How does a binder grip a surface where greasy side chains, charges and exposed backbone lie side by side? This site on bacterial nitrite reductase [NAD(P)H] has an aromatic patch around a proline, a glycine-rich loop, and helices bearing both acidic and basic residues. The binder facing it is a nanobody.

Target sequence, possibly a single domain of the enzyme: MNDDDHVCLCFHVTRHKVMQFIRAERPKKASQLSECYGAGTGCGWCRPFLEKMMQESDPAEAELPEASVYAKERATYRQK

Starting nanobody: DVQLVESGGGLVQPGGSLRLSCVASGFTFSMYFMGWVRQAPGKGLEWVSYINPINFTSYADSVEGRFAISRDNAKNTLYLQMNRLKPEDTAVYYCAKHYEPIPGSYEYRFEIAGQGTQVTVSS

Co-folded model of the target and the binder:
């Protein structure tokens, strides 16, 4: 996943926006990422990925799926 | 008719390990976040962990670094590896099928359907 790709597809929040928020605000709980353009408050798909980004010493080191795989698996999740 | 069958609990000493299993049927297991919740004596349900369809995980603070959730989609089976167990981990553990949250909420929505498996950590 590249910096311009969306981690939160519900609200179109990019990986870059999430990284900037984590670096600047140093949130203690994933739920605080809702202050980053509502990330994590939609369908819930992105929540474990946001937590992975928060758990790394640098959020850029979180290994997330390639963007097309990410979107495809989210679509499967939403279709149930 | 969701069916969830938990197993693998038991009596262990503090610092010990257990591996829980949950066999699922009645729904397409591979499409759902699956997780574990627990209920200590005289208390309400406490969310423990979940895992999404592609193996990304989340844990409650109280178990982070000690518990590892995993899944085998081909066998419709969910696992919880519990290490460095403490007396406070004593509870009935339930397998849970998770649903999309209510919009605007960070709360977990889940369903339990099994009898659970007892974990007792005592010296």
């Amino acid at each position: 996943m590249n910096d311009d790709d969306h981690v939160c597809l519900c609200f179109h929040v990019t990986r870059h926006k999430v990284m900037q928020f984590i670096r600047a605000e140093r949130p203690k709980k994933a739920s605080q990422l809702s202050e980053c353009y509502g990330a994590g408050t939609g369908c819930g798909w992105c929540r474990p990925f946001l937590e992975k980004m928060m758990q790394e010493s640098d959020p850029a080191e979180a290994e997330l799926p390639e963007a097309s795989v990410y979107a495809k698996e989210r679509a499967t999740y939403r279709q149930k | 008719d969701v069916q969830l069958v938990e197993s693998g609990g038991g009596l262990v000493q503090p610092g010990g390990s257990l591996r829980l299993s949950c066999v699922a049927s009645g729904f397409t297991f591979s499409m759902y976040f699956m997780g574990w919740v627990r209920q200590a004596p005289g208390k309400g349900l406490e969310w423990v962990s979940y895992i999404n369809p592609i193996n990304f995980t989340s844990y409650a603070d109280s178990v982070e670094g000690r518990f590892a959730i995993s899944r085998d989609n081909a066998k419709n089976t969910l696992y919880l590896q519990m290490n460095r167990l403490k007396p406070e981990d004593t509870a009935v553990y339930y397998c849970a099928k998770h649903y999309e949250p209510i919009p605007g909420s960070y709360e977990y929505r889940f369903e339990i359907a099994g009898q659970g498996t007892q974990v007792t950590v005592s010296s």

The structures and binding changes here come from a model's predictions of each interface, not from measurements. Each candidate makes a swap in the incumbent, the best design so far. Numbering runs sequentially along each chain and follows no antibody scheme.

## Candidate 1: N52→H

N52→H, in the nanobody's second binding loop, sharply reduces predicted binding. The asparagine rests against target P48, whereas with histidine the model cannot place the binder with confidence. The ring may be too bulky for this spot.

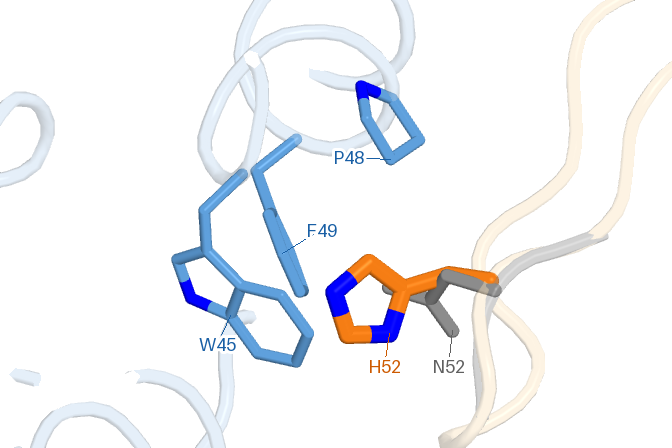
N52→H laid onto the earlier pose, with the old side chain gray, the new one orange, and target W45, P48 and F49 blue. Each close-up shows one of several predicted models, with close polar atoms joined by dashes; the text follows the consensus of the predictions, so the two can differ.

## Candidate 2: F33→L

With F33→L in the first binding loop, predicted affinity decreases steeply. The phenylalanine lies against target W45, P48 and Y77, and the leucine variant finds no reliable docking position. Leucine is also hydrophobic, so what goes missing is probably the broad, flat face that suits a proline and its aromatic neighbors.

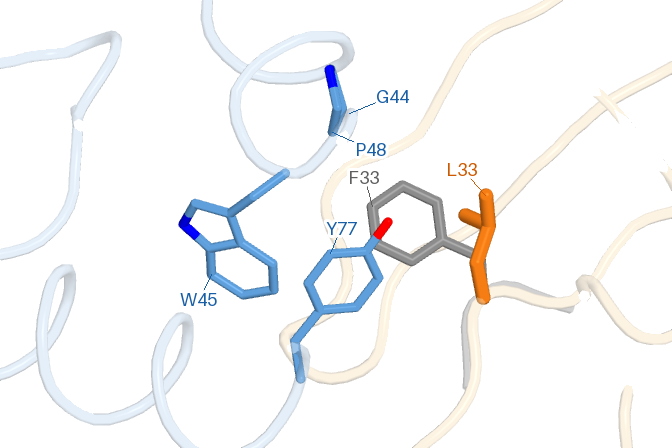
F33→L overlaid on the earlier pose, with target G44, W45, P48 and Y77.

## Candidate 3: T57→F

T57→F, at the end of the second loop, leaves predicted binding essentially unchanged. Threonine only grazes target P48, and phenylalanine merely brushes P48 and E51. A larger hydrophobic group seems to have little to bury here, and the incumbent keeps T57.

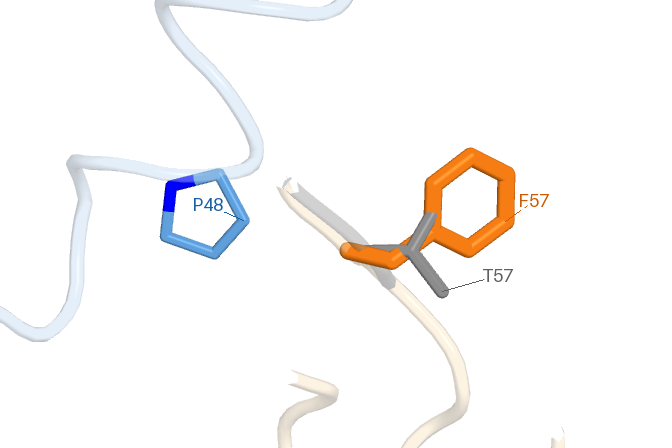
T57→F beside target P48.

## Candidate 4: G104→T

G104→T, in the third binding loop, underperforms badly in silico. The glycine's backbone hydrogen-bonds to the backbone of target T41, while threonine yields no convincing complex. Glycine permits close approaches and unusual backbone angles, either of which a branched side chain could spoil.

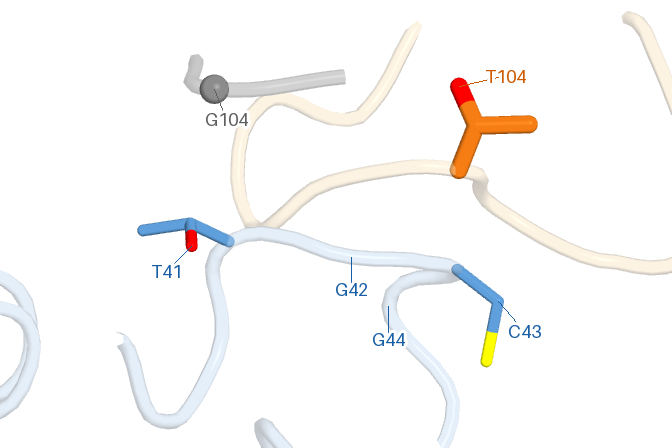
G104→T placed on the earlier pose, with target T41, G42, C43 and G44.

## Candidate 5: Y106→A

Predicted binding is greatly reduced by Y106→A, further along the third loop. The tyrosine nestles against target A30, S31, G40, T41 and R47. Its hydroxyl hydrogen-bonds to the A30 backbone, and its own backbone to R47. With alanine the binder's placement becomes uncertain, presumably because a methyl group cannot fill the ring's space.

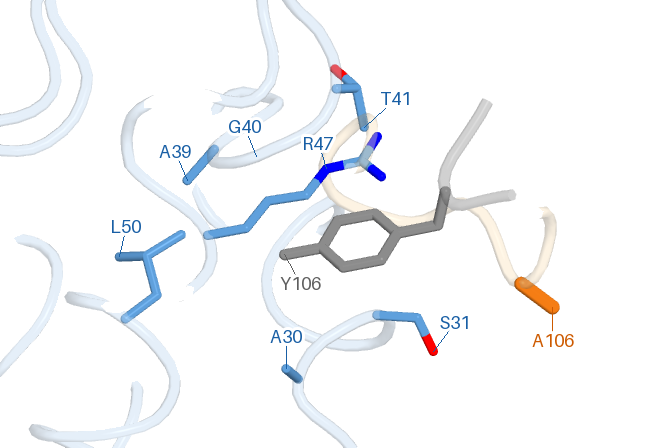
Y106→A on the earlier pose, with target A30, S31, G40, T41 and R47.

## Candidate 6: Y106→E

Y106→E brings a large decrease in predicted affinity. Glutamate could in principle pair with target R47, yet no dependable complex emerges. A nearby opposite charge appears to be a poor substitute for the tyrosine's packing, especially as a carboxylate is costly to strip of water.

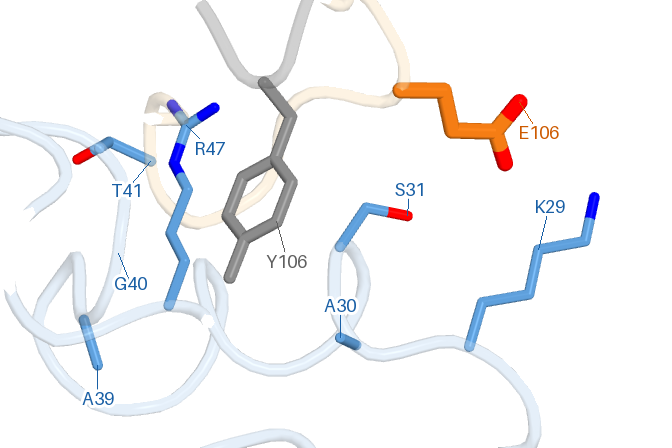
Y106→E on the earlier pose, with target K29, A30, S31, T41 and R47.

## Candidate 7: I54→R

The second-loop swap I54→R underperforms by a wide margin in silico. Isoleucine sits against target W45, F49 and E73; with arginine the model settles on no clear arrangement. Despite the acidic E73, this spot likely needs a compact hydrophobic group against the aromatic rings.

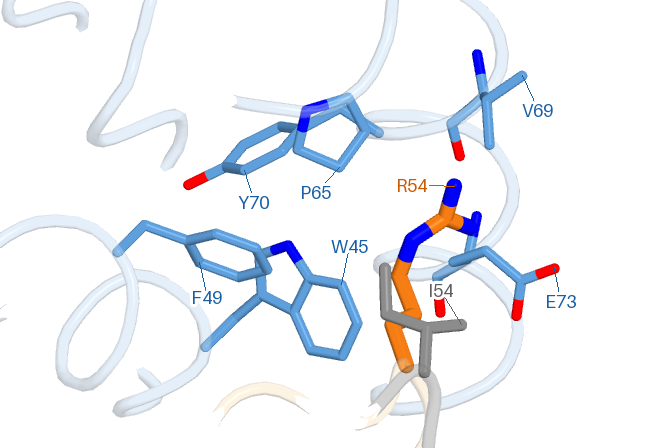
I54→R overlaid on the earlier pose, with target W45, F49, P65 and E73.

## Candidate 8: Y106→W

With Y106→W, predicted affinity increases. Tryptophan gives up the tyrosine's hydrogen bond to target A30 and its contact with T41, but still covers A30, S31, G40 and R47 and now reaches L50. The larger ring plausibly buries enough nonpolar surface to outweigh the lost polar contacts. W106 is carried forward.

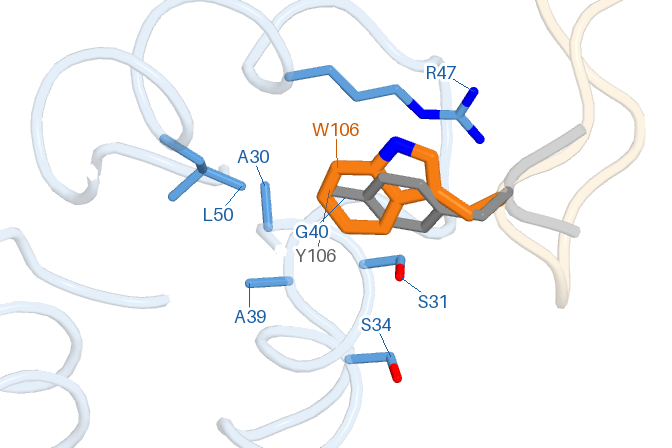
Y106→W among target A30, S31, G40, R47 and L50.

## Candidate 9: Y108→R

Y108→R, also in the third loop, improves predicted binding. The tyrosine only skims target R47, whereas arginine forms a salt bridge with target E51. Elsewhere, binder Y50 gains contact with target P48 and a hydrogen bond to E51, binder W106 bonds to the target's A39 backbone, and binder E64 loses its hydrogen bond to target Q55. Charge pairing may help, but so may these surrounding adjustments. R108 joins the incumbent.

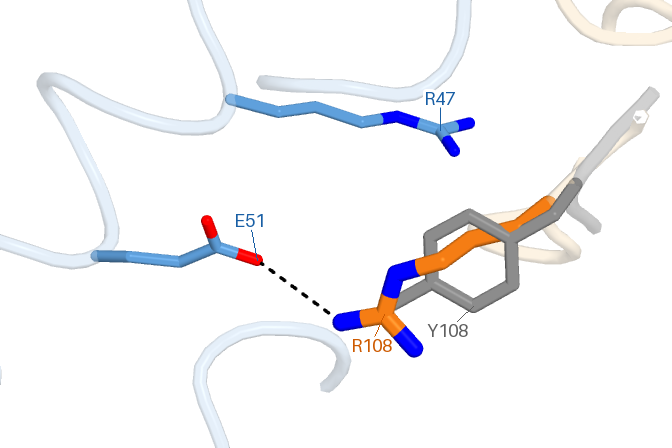
Y108→R with target R47 and E51.

## Candidate 10: M31→H

The first-loop swap M31→H outperforms the incumbent in silico. Methionine touches target T76 and K80, and histidine only T76. Binder Y50 also loses its contacts with target P48 and E51, and the salt bridge from binder R108 to E51 disappears. These contacts do not explain the gain. H31 is kept alongside W106 and R108.

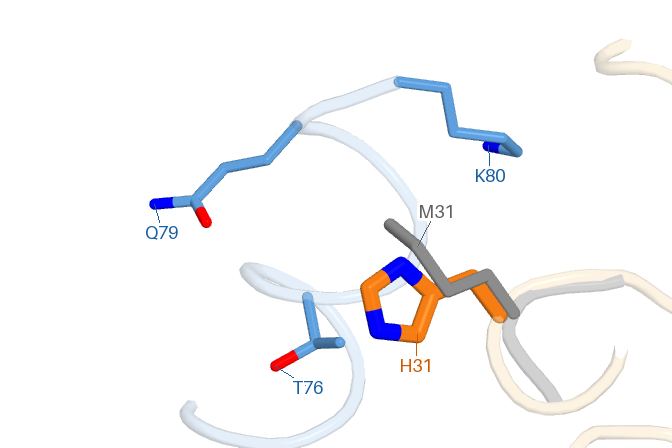
M31→H near target T76, Q79 and K80.

## Candidate 11: N52→S

Predicted affinity decreases sharply with N52→S. Serine loses the asparagine's contact with target P48 and finds no lasting replacement. Nearby, binder I54 lets go of target F49 and binder F56 of target K52, while binder H31 shifts from target T76 to K80. Since both histidine and serine fare poorly, asparagine's particular size and shape may help seat the second loop.

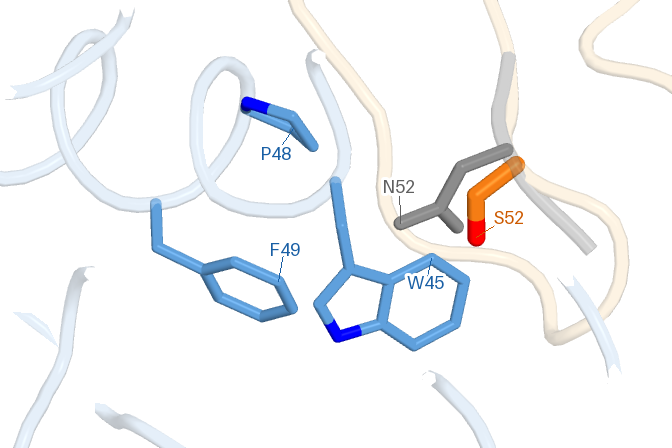
N52→S facing target W45, P48 and F49.

## Candidate 12: R108→G

R108→G greatly reduces predicted binding. In this incumbent the arginine makes only glancing contact with target R47, yet the glycine variant cannot be docked with confidence. So slight a contact does not account for the loss; one possibility is that glycine leaves the third loop too flexible.

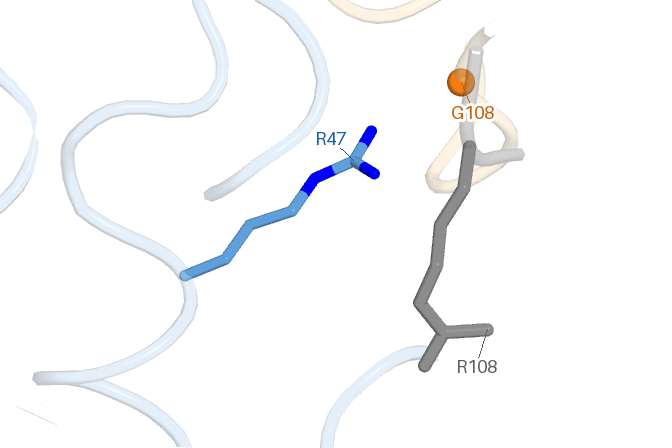
R108→G next to target R47.

## Candidate 13: E100→D

E100→D, early in the third loop, underperforms heavily in silico. Glutamate lies against target Y77 and R78 and forms salt bridges with R78 and K80. Aspartate holds no consistent contact with the target. It has the same charge but is one carbon shorter, which suggests that reach matters here.

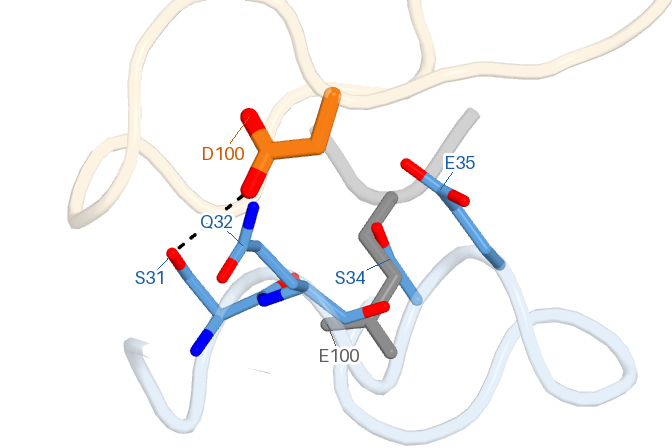
E100→D with the old binder laid onto the new pose, near target S31, Q32, S34 and E35.

## Candidate 14: W106→Y

Predicted binding is reduced when W106→Y restores the starting residue. Tyrosine recovers the hydrogen bond to target A30 and the contact with T41, and binder E100 picks up target C43. Gone are the tryptophan's contact with target L50 and its bond to the A39 backbone. The larger ring is thus favored in this background too, perhaps for its longer reach.

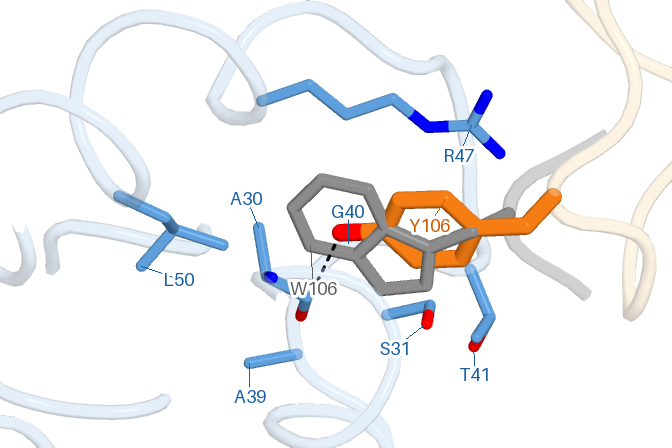
W106→Y among target A30, A39, T41, R47 and L50.

## Candidate 15: S105→H

With the neighboring swap S105→H, predicted affinity decreases. Both residues hydrogen-bond to target R47 through their backbone, so the contacts leave the difference unexplained. A small side chain may simply suit this stretch of loop better.

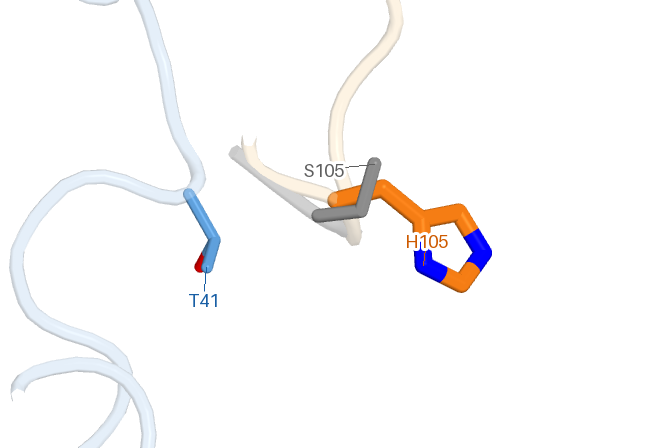
S105→H beside target T41.

## Candidate 16: E100→Y

E100→Y leaves predicted binding much reduced. Tyrosine leans on target C43 and Y77 but cannot replace the salt bridges to R78 and K80, and binder F56 slips off target P48. Aromatic packing apparently does not compensate for the missing negative charge at this basic end of the target.

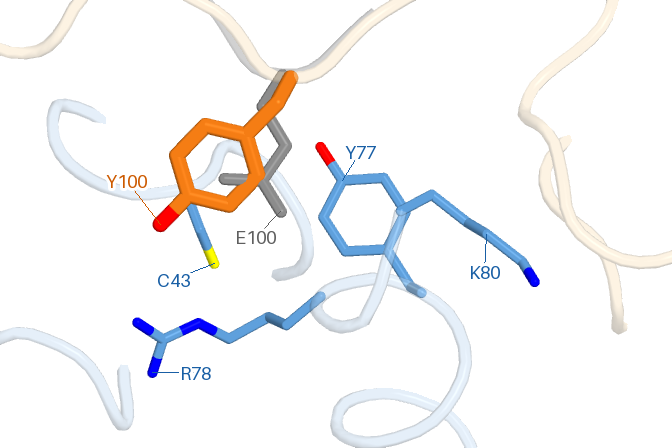
E100→Y with target C43, Y77, R78 and K80.

## Candidate 17: F29→I

In the first loop, F29→I underperforms in silico. Neither residue keeps contact with the target, but binder H31 moves from target T76 to K80. Phenylalanine here commonly tucks into the nanobody's own core, so the swap may act indirectly by reshaping the loop.

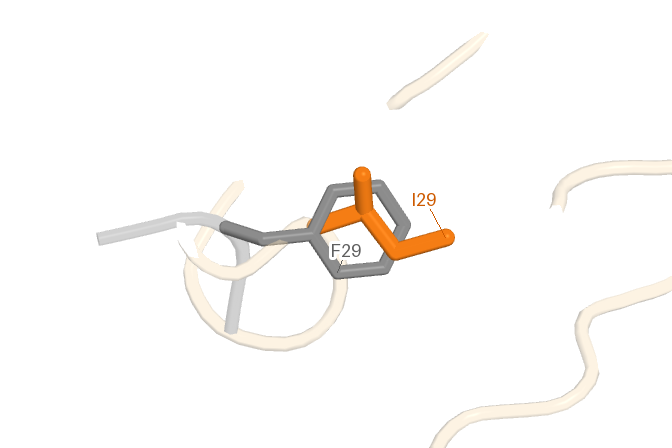
F29→I, with no target residue near enough to be drawn.

## Candidate 18: E100→R

Predicted affinity decreases greatly with E100→R. Arginine still touches target Y77 and hydrogen-bonds to the R78 backbone, but it puts a positive charge beside R78 where glutamate had salt bridges. Trading attraction for repulsion is the likely cost.

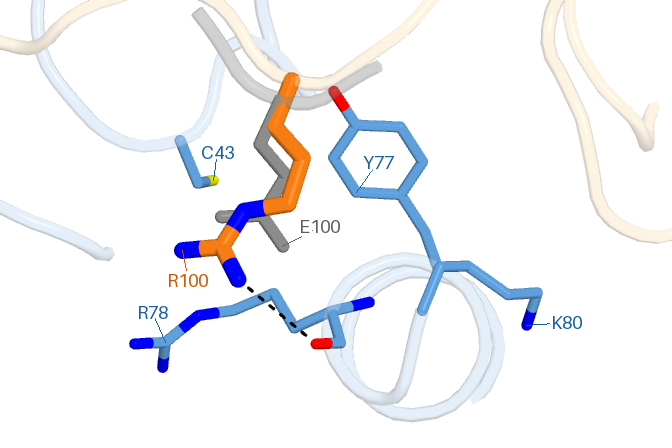
E100→R near target C43, Y77, R78 and K80.

## The final design and what the target favors

The best design carries M31→H + Y106→W + Y108→R and far outperforms the start in silico, with a confidently predicted interface.

Final sequence: DVQLVESGGGLVQPGGSLRLSCVASGFTFSHYFMGWVRQAPGKGLEWVSYINPINFTSYADSVEGRFAISRDNAKNTLYLQMNRLKPEDTAVYYCAKHYEPIPGSWERRFEIAGQGTQVTVSS

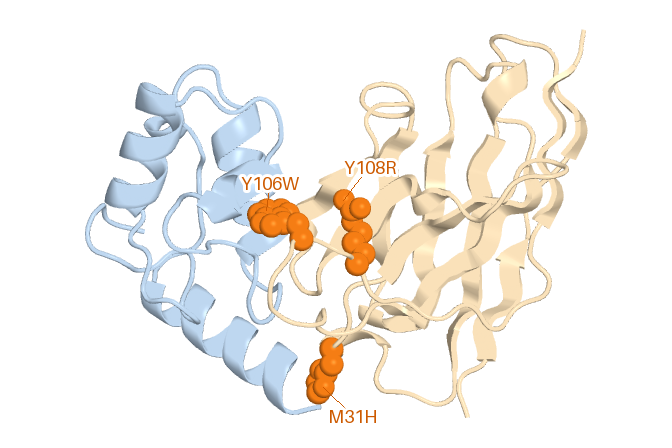
The whole final complex, with the target pale blue, the binder pale orange, and the side chains that differ from the start as orange spheres.

On the target's hydrophobic patch of W45, P48, F49 and Y77, the predictions favor an aromatic ring at binder position 33, a compact hydrophobic residue at 54, and asparagine at 52. Binder P53 and F56 also cover this patch, though neither is varied here.

Along the target's glycine-rich loop and R47, they favor glycine at binder position 104 and serine at 105, both bonding through the backbone, followed by a large aromatic at 106, with tryptophan ahead of tyrosine. Target R78 and K80 are best met by glutamate at binder position 100, the only residue tried there with both negative charge and reach. Around the edges, binder H31, R108 and F29 are preferred, for reasons the contacts do not settle.

The swaps to avoid, according to these predictions, are those that put charge into the packing positions 54 and 106, remove the rings at 33 or 106, resize 52, add bulk at 104 or 105, strip 108 to glycine, or shorten, neutralize or reverse the acid at 100.